Remodelling a nanobody on an acidic, greasy face of a bacterial response regulatory domain

The site poses a mixed problem. Negatively charged glutamates sit beside exposed nonpolar side chains, so a binder must supply positive charge and greasy surface within a small area, and neither can crowd out the other. The target is a response regulatory domain-containing protein from Bacteria, and the binder is a nanobody, a single antibody domain that makes contact largely through three loops, CDR1 to CDR3.

Target sequence: MAPENLKRILMVEDEPDIRTVAELALEAIGGFELTACESGQKALEQIGECRPQLIVLDVMMPCMDGPETLKAIRRLPGYATTPAVFMTAKVQSDEVQNYLALGAAGVIPKPFDPLTLADQIREIWNEACAIG
Starting nanobody: QVQLVESGGGLVQAGGSLRLSCAASGSIFSTSKMGWYRQAPGKQRELVAAISSSGLAIYADSVKGRFTISRDNAKNTVYLQMNSLKPGDTAVYYCNLIHKGPRRKSSYWGQGTQVTVSS

Computed backbone of the complex, before any changes:
Amino acid sequence: MAPENLKRILMVEDEPDIRTVAELALEAIGGFELTACESGQKALEQIGECRPQLIVLDVMMPCMDGPETLKAIRRLPGYATTPAVFMTAKVQSDEVQNYLALGAAGVIPKPFDPLTLADQIREIWNEACAIG
Amino acid sequence: QVQLVESGGGLVQAGGSLRLSCAASGSIFSTSKMGWYRQAPGKQRELVAAISSSGLAIYADSVKGRFTISRDNAKNTVYLQMNSLKPGDTAVYYCNLIHKGPRRKSSYWGQGTQVTVSS
């Protein structure tokens, strides 16, 4: 059985220029349907409309950080096991293990390369679907 | 419905310059992402440059520093300034418009313009 193709992504990133570049990379290069939100609160408001298959979260955000956002999303019906990817400037091995222990499917370092971001996300998705 | 018309291609000597233009019909240009792609014979189409509705741009590594994408929302036109052209830049160049509506994304392509760089 082939894994489901990744199409719909919800991304949460509070910095507007980073959000714009990621959106351009994921839509123009990756061909994804991206909903990009400025905060975890906005993501919770929009998630029912966009129905994402994968969630990308900046770790460090004011008020509601990435881990808090993931926990809140996973309490929603239908999202308890949705793959999530953290984006973070802190990619030392112990910090990466902490995010994986929170149930993230992967971690992407910041700054990210717009030319390869879509491939990195697709790889994480494929691995998450293979583990099942 | 959106139509995209590329222009500005042609034959140029290596080291020369060309400026491609892509005019978009309709009303969605100013809120859309625009891109330039190219395809050489026997190769897959590849991204050259893309620009957001607000003007932020990304470039393929092979063209960084030589090519510049820009847009003029008043004229519904995206441009690709190509400097220091090399024979490896020879390809058909395609304009792309991506529009994200309330419930769906739409993608439109032009018919392409040939760029040939001779040594």

Residues are numbered sequentially along each chain, not by an antibody scheme. On the target, Glu23, Leu24, Glu27, Ala28 and Ile29 lie on helices, Gly31 and Phe32 in a loop, Glu33 and Thr35 in a strand, and Pro114 and Leu115 in another loop. On the starting binder, Lys33 and Lys100 bring positive charge to Glu27, while Leu47, Leu56 and Ile58 supply nonpolar contact. Every structure and every outcome below comes from a computer model; these are plausible predictions that no experiment has checked. Each mutant is compared with the baseline, the best design so far.

1. The first substitution is Lys105Glu, in CDR3. In the baseline, the Lys105 side chain hydrogen-bonds to the backbone of the target's Phe32. The thing to know about Lys105Glu is that it is predicted to leave the interaction with the target about as it was, so the baseline stays. Glu105 loses that hydrogen bond and lies against the target's Glu27, a like charge, while the binder's Lys33 also packs on Glu27. The contacts do not explain why this costs so little.

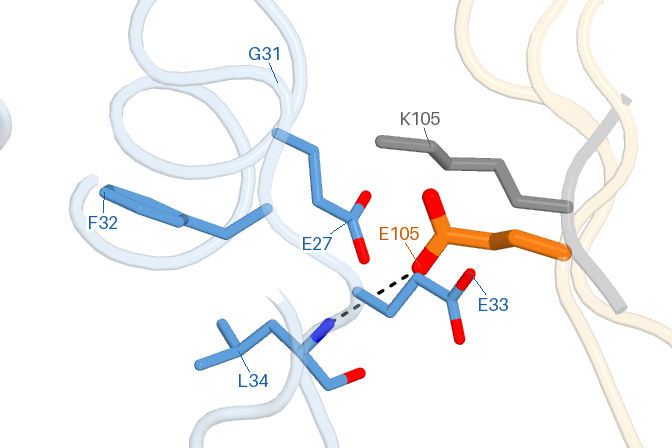
Lys105Glu with the target's Glu27, Gly31, Phe32, Glu33 and Leu34; the old side chain is gray, the new one orange and the target's residues blue. These views use one predicted model apiece and draw its polar contacts as dashes; the description keeps to bonds found in a majority of the models.

2. Next is Tyr59Asn, at the end of CDR2, where Tyr59 just grazes the target's Leu115. Tyr59Asn — predicted call: worse. The baseline is kept. The model does not place the mutant reliably, so no new contacts can be read. Asparagine is smaller and more polar than tyrosine, which probably suits the neighborhood of a leucine less well.

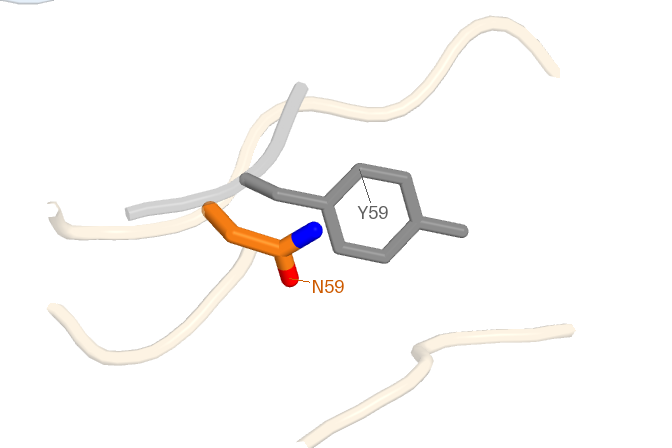
Tyr59Asn, with no target residue close enough to be drawn.

3. Let's talk about Ser52Tyr, also in CDR2. Ser52 is a small residue resting on the target's Leu24. The substitution is predicted to hurt binding badly, and the baseline is unchanged. The mutant has no dependable placement against the target. Tyrosine is far larger than serine, and there may simply be too little room for it here.

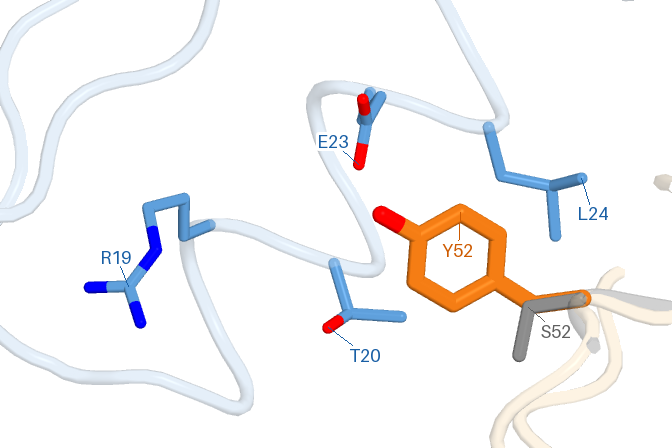
Ser52Tyr laid onto the earlier design's pose, with the target's Arg19, Thr20, Glu23 and Leu24.

4. Lys33Arg changes the central CDR1 contact. Lys33 packs on the target's Glu23 and Leu24 and forms a salt bridge with Glu27. In terms of binding, Lys33Arg is a predicted step backward from the baseline, which therefore stands. The modelled pose is too uncertain to show what Arg33 touches. Since the positive charge is retained, the larger, differently shaped head group of arginine may be what fits poorly.

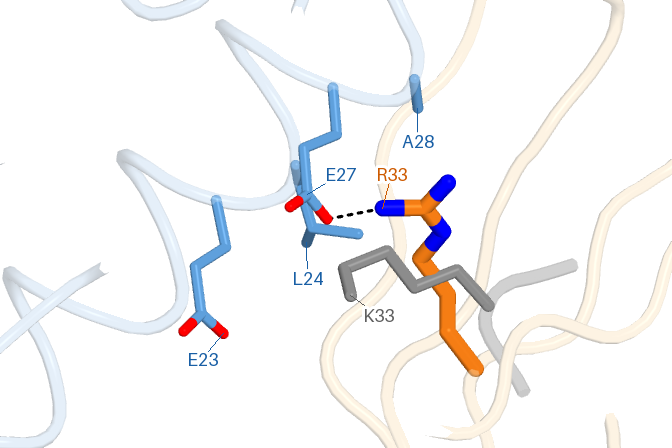
Lys33Arg with the target's Glu23, Leu24, Glu27 and Ala28.

5. Ala50Gly removes a single methyl group at the start of CDR2, where Ala50 lightly touches the target's Leu24 and Ala28. Once Ala50Gly is made, the interaction with the target is predicted to be severely undermined, and the baseline remains. The model offers no trustworthy arrangement for the mutant. Some nonpolar contact is lost with the methyl group, but touches this light do not account for so large a drop.

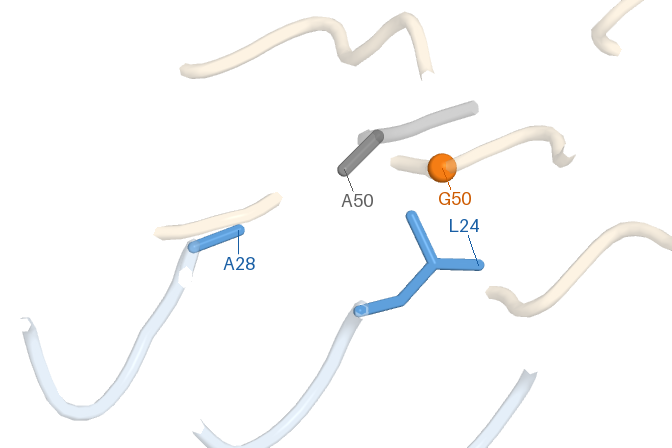
Ala50Gly with the target's Leu24 and Ala28.

6. Tyr59Glu returns to the CDR2 tyrosine that grazes the target's Leu115, this time introducing a negative charge. Judged against the baseline, the Tyr59Glu variant's hold on the target is predicted to be looser, and the substitution is not kept. Again the interface cannot be placed with confidence. Asparagine and glutamate both fail to replace tyrosine, which fits the idea that a large aromatic residue is preferred beside Leu115.

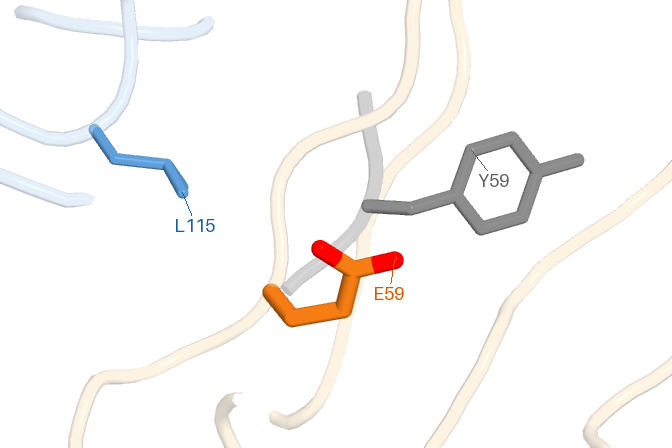
Tyr59Glu with the target's Leu115.

7. Lys105Arg revisits CDR3, where the Lys105 side chain hydrogen-bonds to the backbone of Phe32. The thing to know about Lys105Arg is that it is predicted to strengthen the interaction with the target, and it becomes the new baseline. Arg105 keeps the bond to Phe32, adds a salt bridge with Glu27 and packs on Glu33. A larger positively charged group can probably serve several partners at once on this acidic surface.

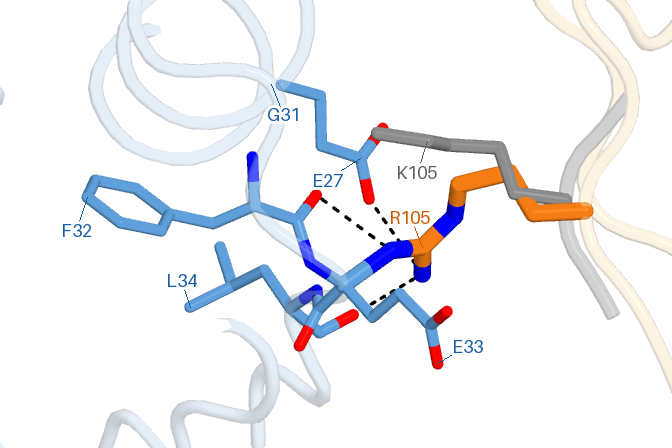
Lys105Arg with the target's Glu27, Gly31, Phe32, Glu33 and Leu34.

8. Lys100Arg makes the same kind of exchange elsewhere in CDR3. In the current baseline, Lys100 forms a salt bridge with the target's Glu23 and its side chain hydrogen-bonds to the backbone of Leu34. Lys100Arg — predicted call: no real difference. The baseline stays. Arg100 keeps the bond to Leu34 and gains one to Thr35, but the salt bridge with Glu23 is gone; the gain and the loss may roughly cancel.

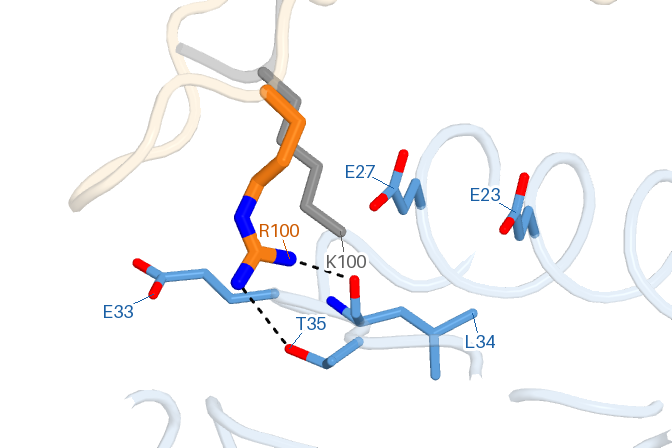
Lys100Arg with the target's Glu23, Glu27, Glu33, Leu34 and Thr35.

9. Let's talk about Ser52Ala/Ser53Thr/Ser54Asn, three neighboring substitutions in CDR2. Ser52 brushes the target's Thr20 and Leu24, Ser54 brushes Thr20, and Ser53 has no lasting contact. Together they are predicted to help binding, and all three are carried forward. Ala52 touches the same residues as before, while Asn54 now also reaches Asp17 lightly. In CDR3, Arg105 gains a hydrogen bond to the backbone of Glu27 but no longer packs on Glu33. These small shifts do not show which substitution matters.

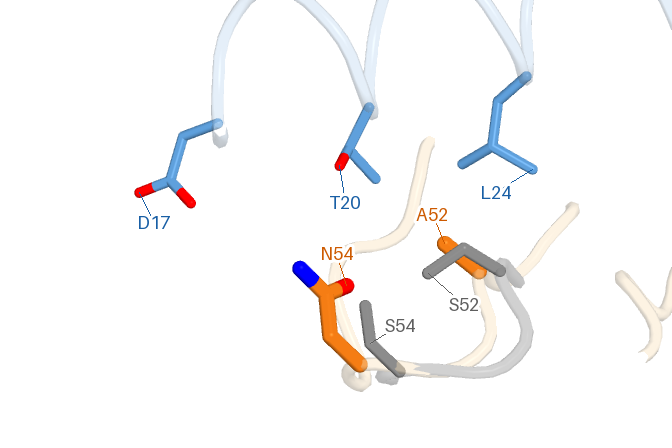
Ser52Ala and Ser54Asn with the target's Asp17, Thr20 and Leu24.

10. Lys33Ile/Lys100Ser/Arg105Ser removes three positive charges at once. Lys33 packs on Glu23 and Leu24 and pairs with Glu27; Lys100 also pairs with Glu27 and bonds to the backbone of Leu34; Arg105 bonds to the backbone of Glu27 and packs on Gly31. In terms of binding, the triple mutant is predicted to be a very large step backward from the baseline, which is retained. No reliable pose emerges. Losing so much positive charge opposite glutamates is a likely reason, though the result cannot be divided among the three positions.

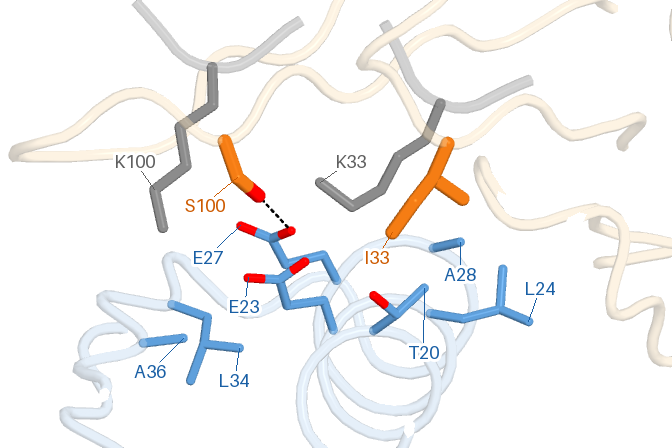
Lys33Ile and Lys100Ser with the target's Thr20, Glu23, Leu24, Glu27, Ala28, Leu34 and Ala36.

11. Ile58Asn places a polar side chain in the nonpolar part of CDR2, where Ile58 packs on the target's Leu24, Ala25 and Pro114. Once Ile58Asn is made, the interaction with the target is predicted to be drastically undermined, so the baseline holds. The mutant's placement is not dependable. Asparagine is a poor match for this greasy pocket of contacts, which probably explains the loss.

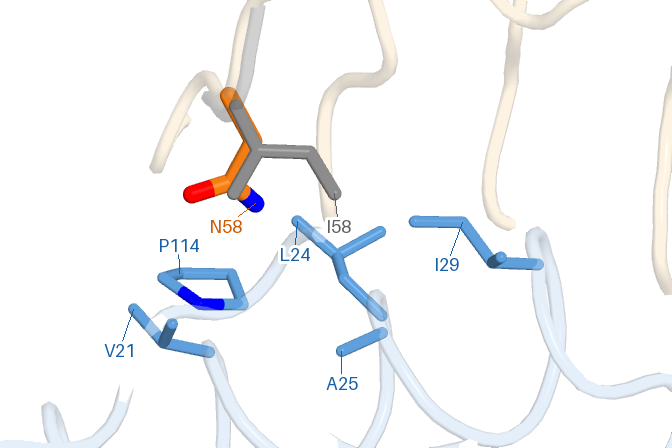
Ile58Asn laid onto the earlier design's pose, with the target's Val21, Leu24, Ala25, Ile29 and Pro114.

12. Ala52Pro alters the CDR2 alanine now in the baseline, which brushes the target's Thr20 and Leu24. Judged against the baseline, the Ala52Pro variant's hold on the target is predicted to be much looser, and the substitution is dropped. The model cannot settle how the mutant sits. Such slight contacts do not explain a fall of this size; proline's restriction of the backbone is one possible cause.

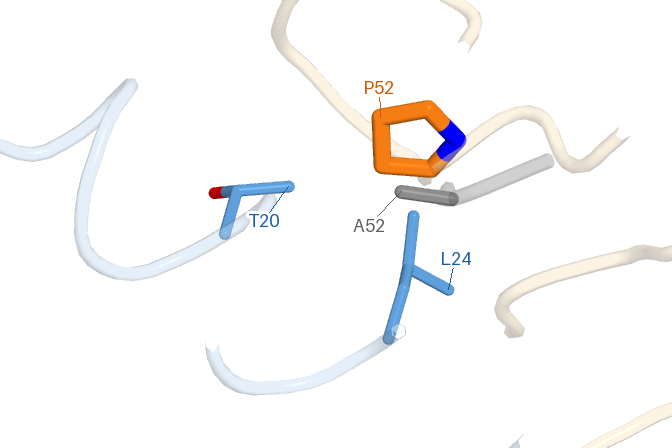
Ala52Pro with the target's Thr20 and Leu24.

13. Pro102Gly lies in CDR3, at a position with no lasting contact to the target. The thing to know about Pro102Gly is that it is predicted to strengthen the interaction with the target, and it enters the baseline. Gly102 itself still touches nothing steadily, but the adjacent Arg103 now forms a salt bridge with the target's Glu49 and packs on Glu49 and Cys50. Glycine's greater flexibility may let that arginine reach them.

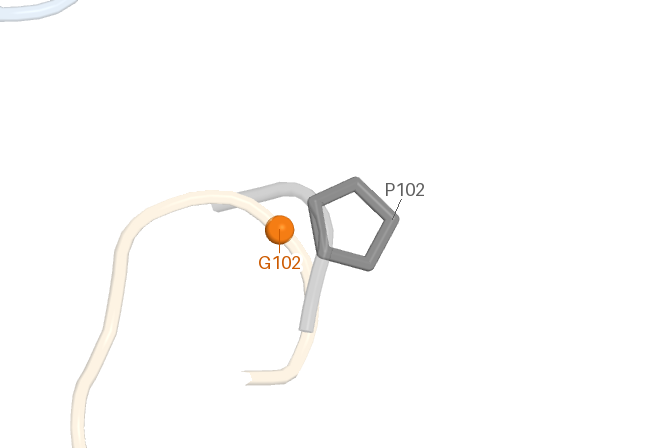
Pro102Gly, with no target residue close enough to be drawn.

14. Arg104Asn removes a CDR3 arginine that sits near the target's Lys7, a like charge. Arg104Asn — predicted call: worse. The baseline is unchanged. Asn104 makes no steady contact. Arg105 packs on Glu33 again, but Arg103 loses its salt bridge with Glu49. Relief from the unfavorable charge pairing evidently does not compensate, and the lost salt bridge is a plausible part of the reason.

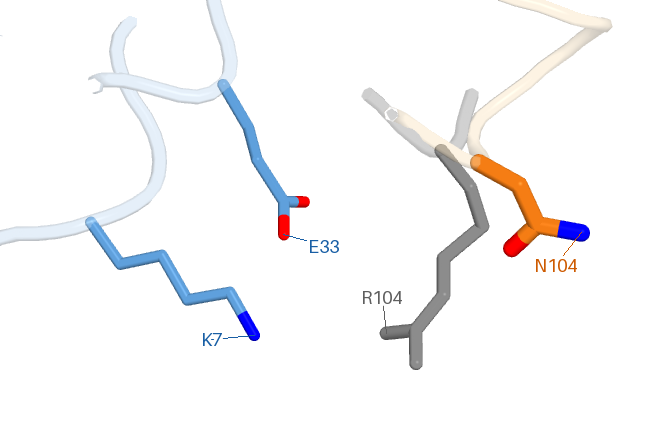
Arg104Asn with the target's Lys7 and Glu33.

15. Let's talk about Lys100Ala, which trims a CDR3 lysine that forms a salt bridge with Glu27 and hydrogen-bonds to the backbone of Leu34. It is predicted to help binding, and it joins the baseline. Ala100 only skims Glu27. Elsewhere, Lys33 packs on Ala28, Leu56 packs on Val21, and Arg105 adds a hydrogen bond to the backbone of Ala28, while Tyr37 gives up its own bond there. The smaller side chain may allow its neighbors to settle better against the target.

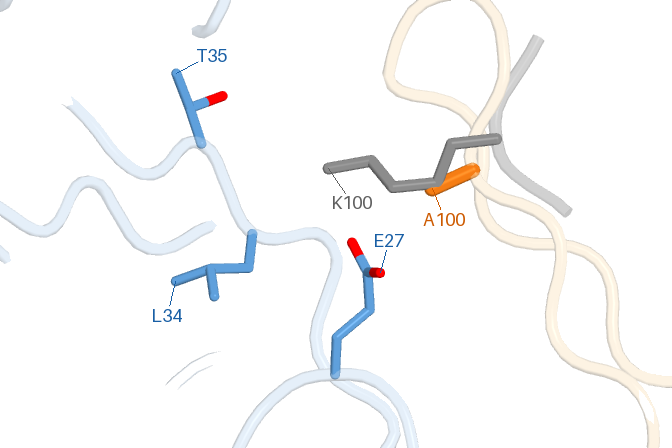
Lys100Ala with the target's Glu27, Leu34 and Thr35.

16. Arg105Ser tests the CDR3 arginine alone. Its side chain hydrogen-bonds to the backbone of Glu27 and Ala28, and it packs on Gly31. In terms of binding, Arg105Ser is predicted to be a very large step backward from the baseline, so the arginine stays. Ser105 has no steady contact. Lys33 shifts to a salt bridge with Glu23 and Tyr37 regains its bond to the backbone of Ala28, but Arg103 no longer packs on Cys50. Serine is probably too short, and lacks the charge, to replace arginine here.

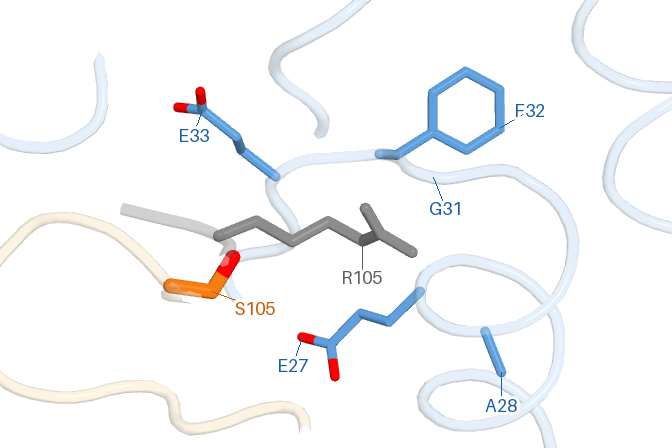
Arg105Ser with the target's Glu27, Ala28, Gly31, Phe32 and Glu33.

The best design overall is the baseline left after Lys100Ala. It carries Ser52Ala, Ser53Thr, Ser54Asn, Lys100Ala, Pro102Gly and Lys105Arg, and is predicted to be far better than the starting nanobody, with a confidently modelled interface.

Final nanobody: QVQLVESGGGLVQAGGSLRLSCAASGSIFSTSKMGWYRQAPGKQRELVAAIATNGLAIYADSVKGRFTISRDNAKNTVYLQMNSLKPGDTAVYYCNLIHAGGRRRSSYWGQGTQVTVSS

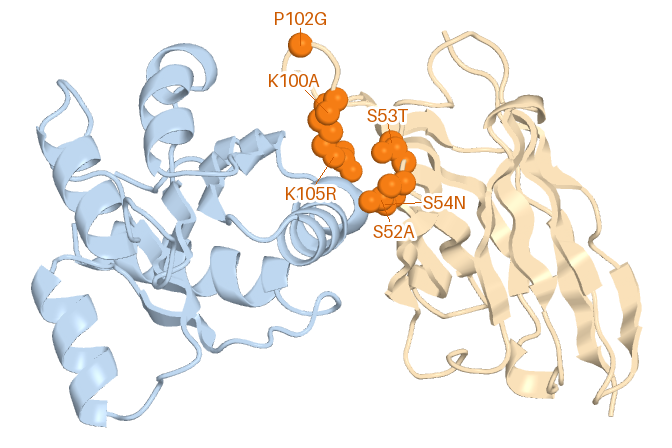
The whole final complex, with the target pale blue, the binder pale orange and the side chains that differ from the start shown as orange spheres.

What this target wants, as far as the predictions go, is a few well-placed positive charges around a compact nonpolar core. Position 33 favors lysine, which reaches Glu27 while packing on Glu23, Leu24 and Ala28; even arginine is predicted to be worse. Position 105 favors arginine: lysine and glutamate rank about level with each other below it, and serine is strongly disfavored. Charge is not needed everywhere, however. At position 100, lysine and arginine are about equal, and alanine does better in the later baseline.

The nonpolar core calls for isoleucine at position 58, against Leu24, Ile29 and Pro114, with Leu47 and Leu56 alongside, though those two leucines are never varied. Position 59 favors tyrosine over asparagine or glutamate, and position 50 favors alanine over glycine. Position 52 seems to want a small residue: tyrosine and proline are both strongly disfavored, while alanine is accepted, its own share uncertain because it arrives with two other substitutions. In CDR3, glycine at 102 is preferred to proline, apparently helping Arg103 reach Glu49 and Cys50, and Arg104 is better kept than changed to asparagine. The predictions advise against putting polar groups into the greasy contacts, bulk at position 52, or stripping the positive charge from CDR1 and CDR3 together.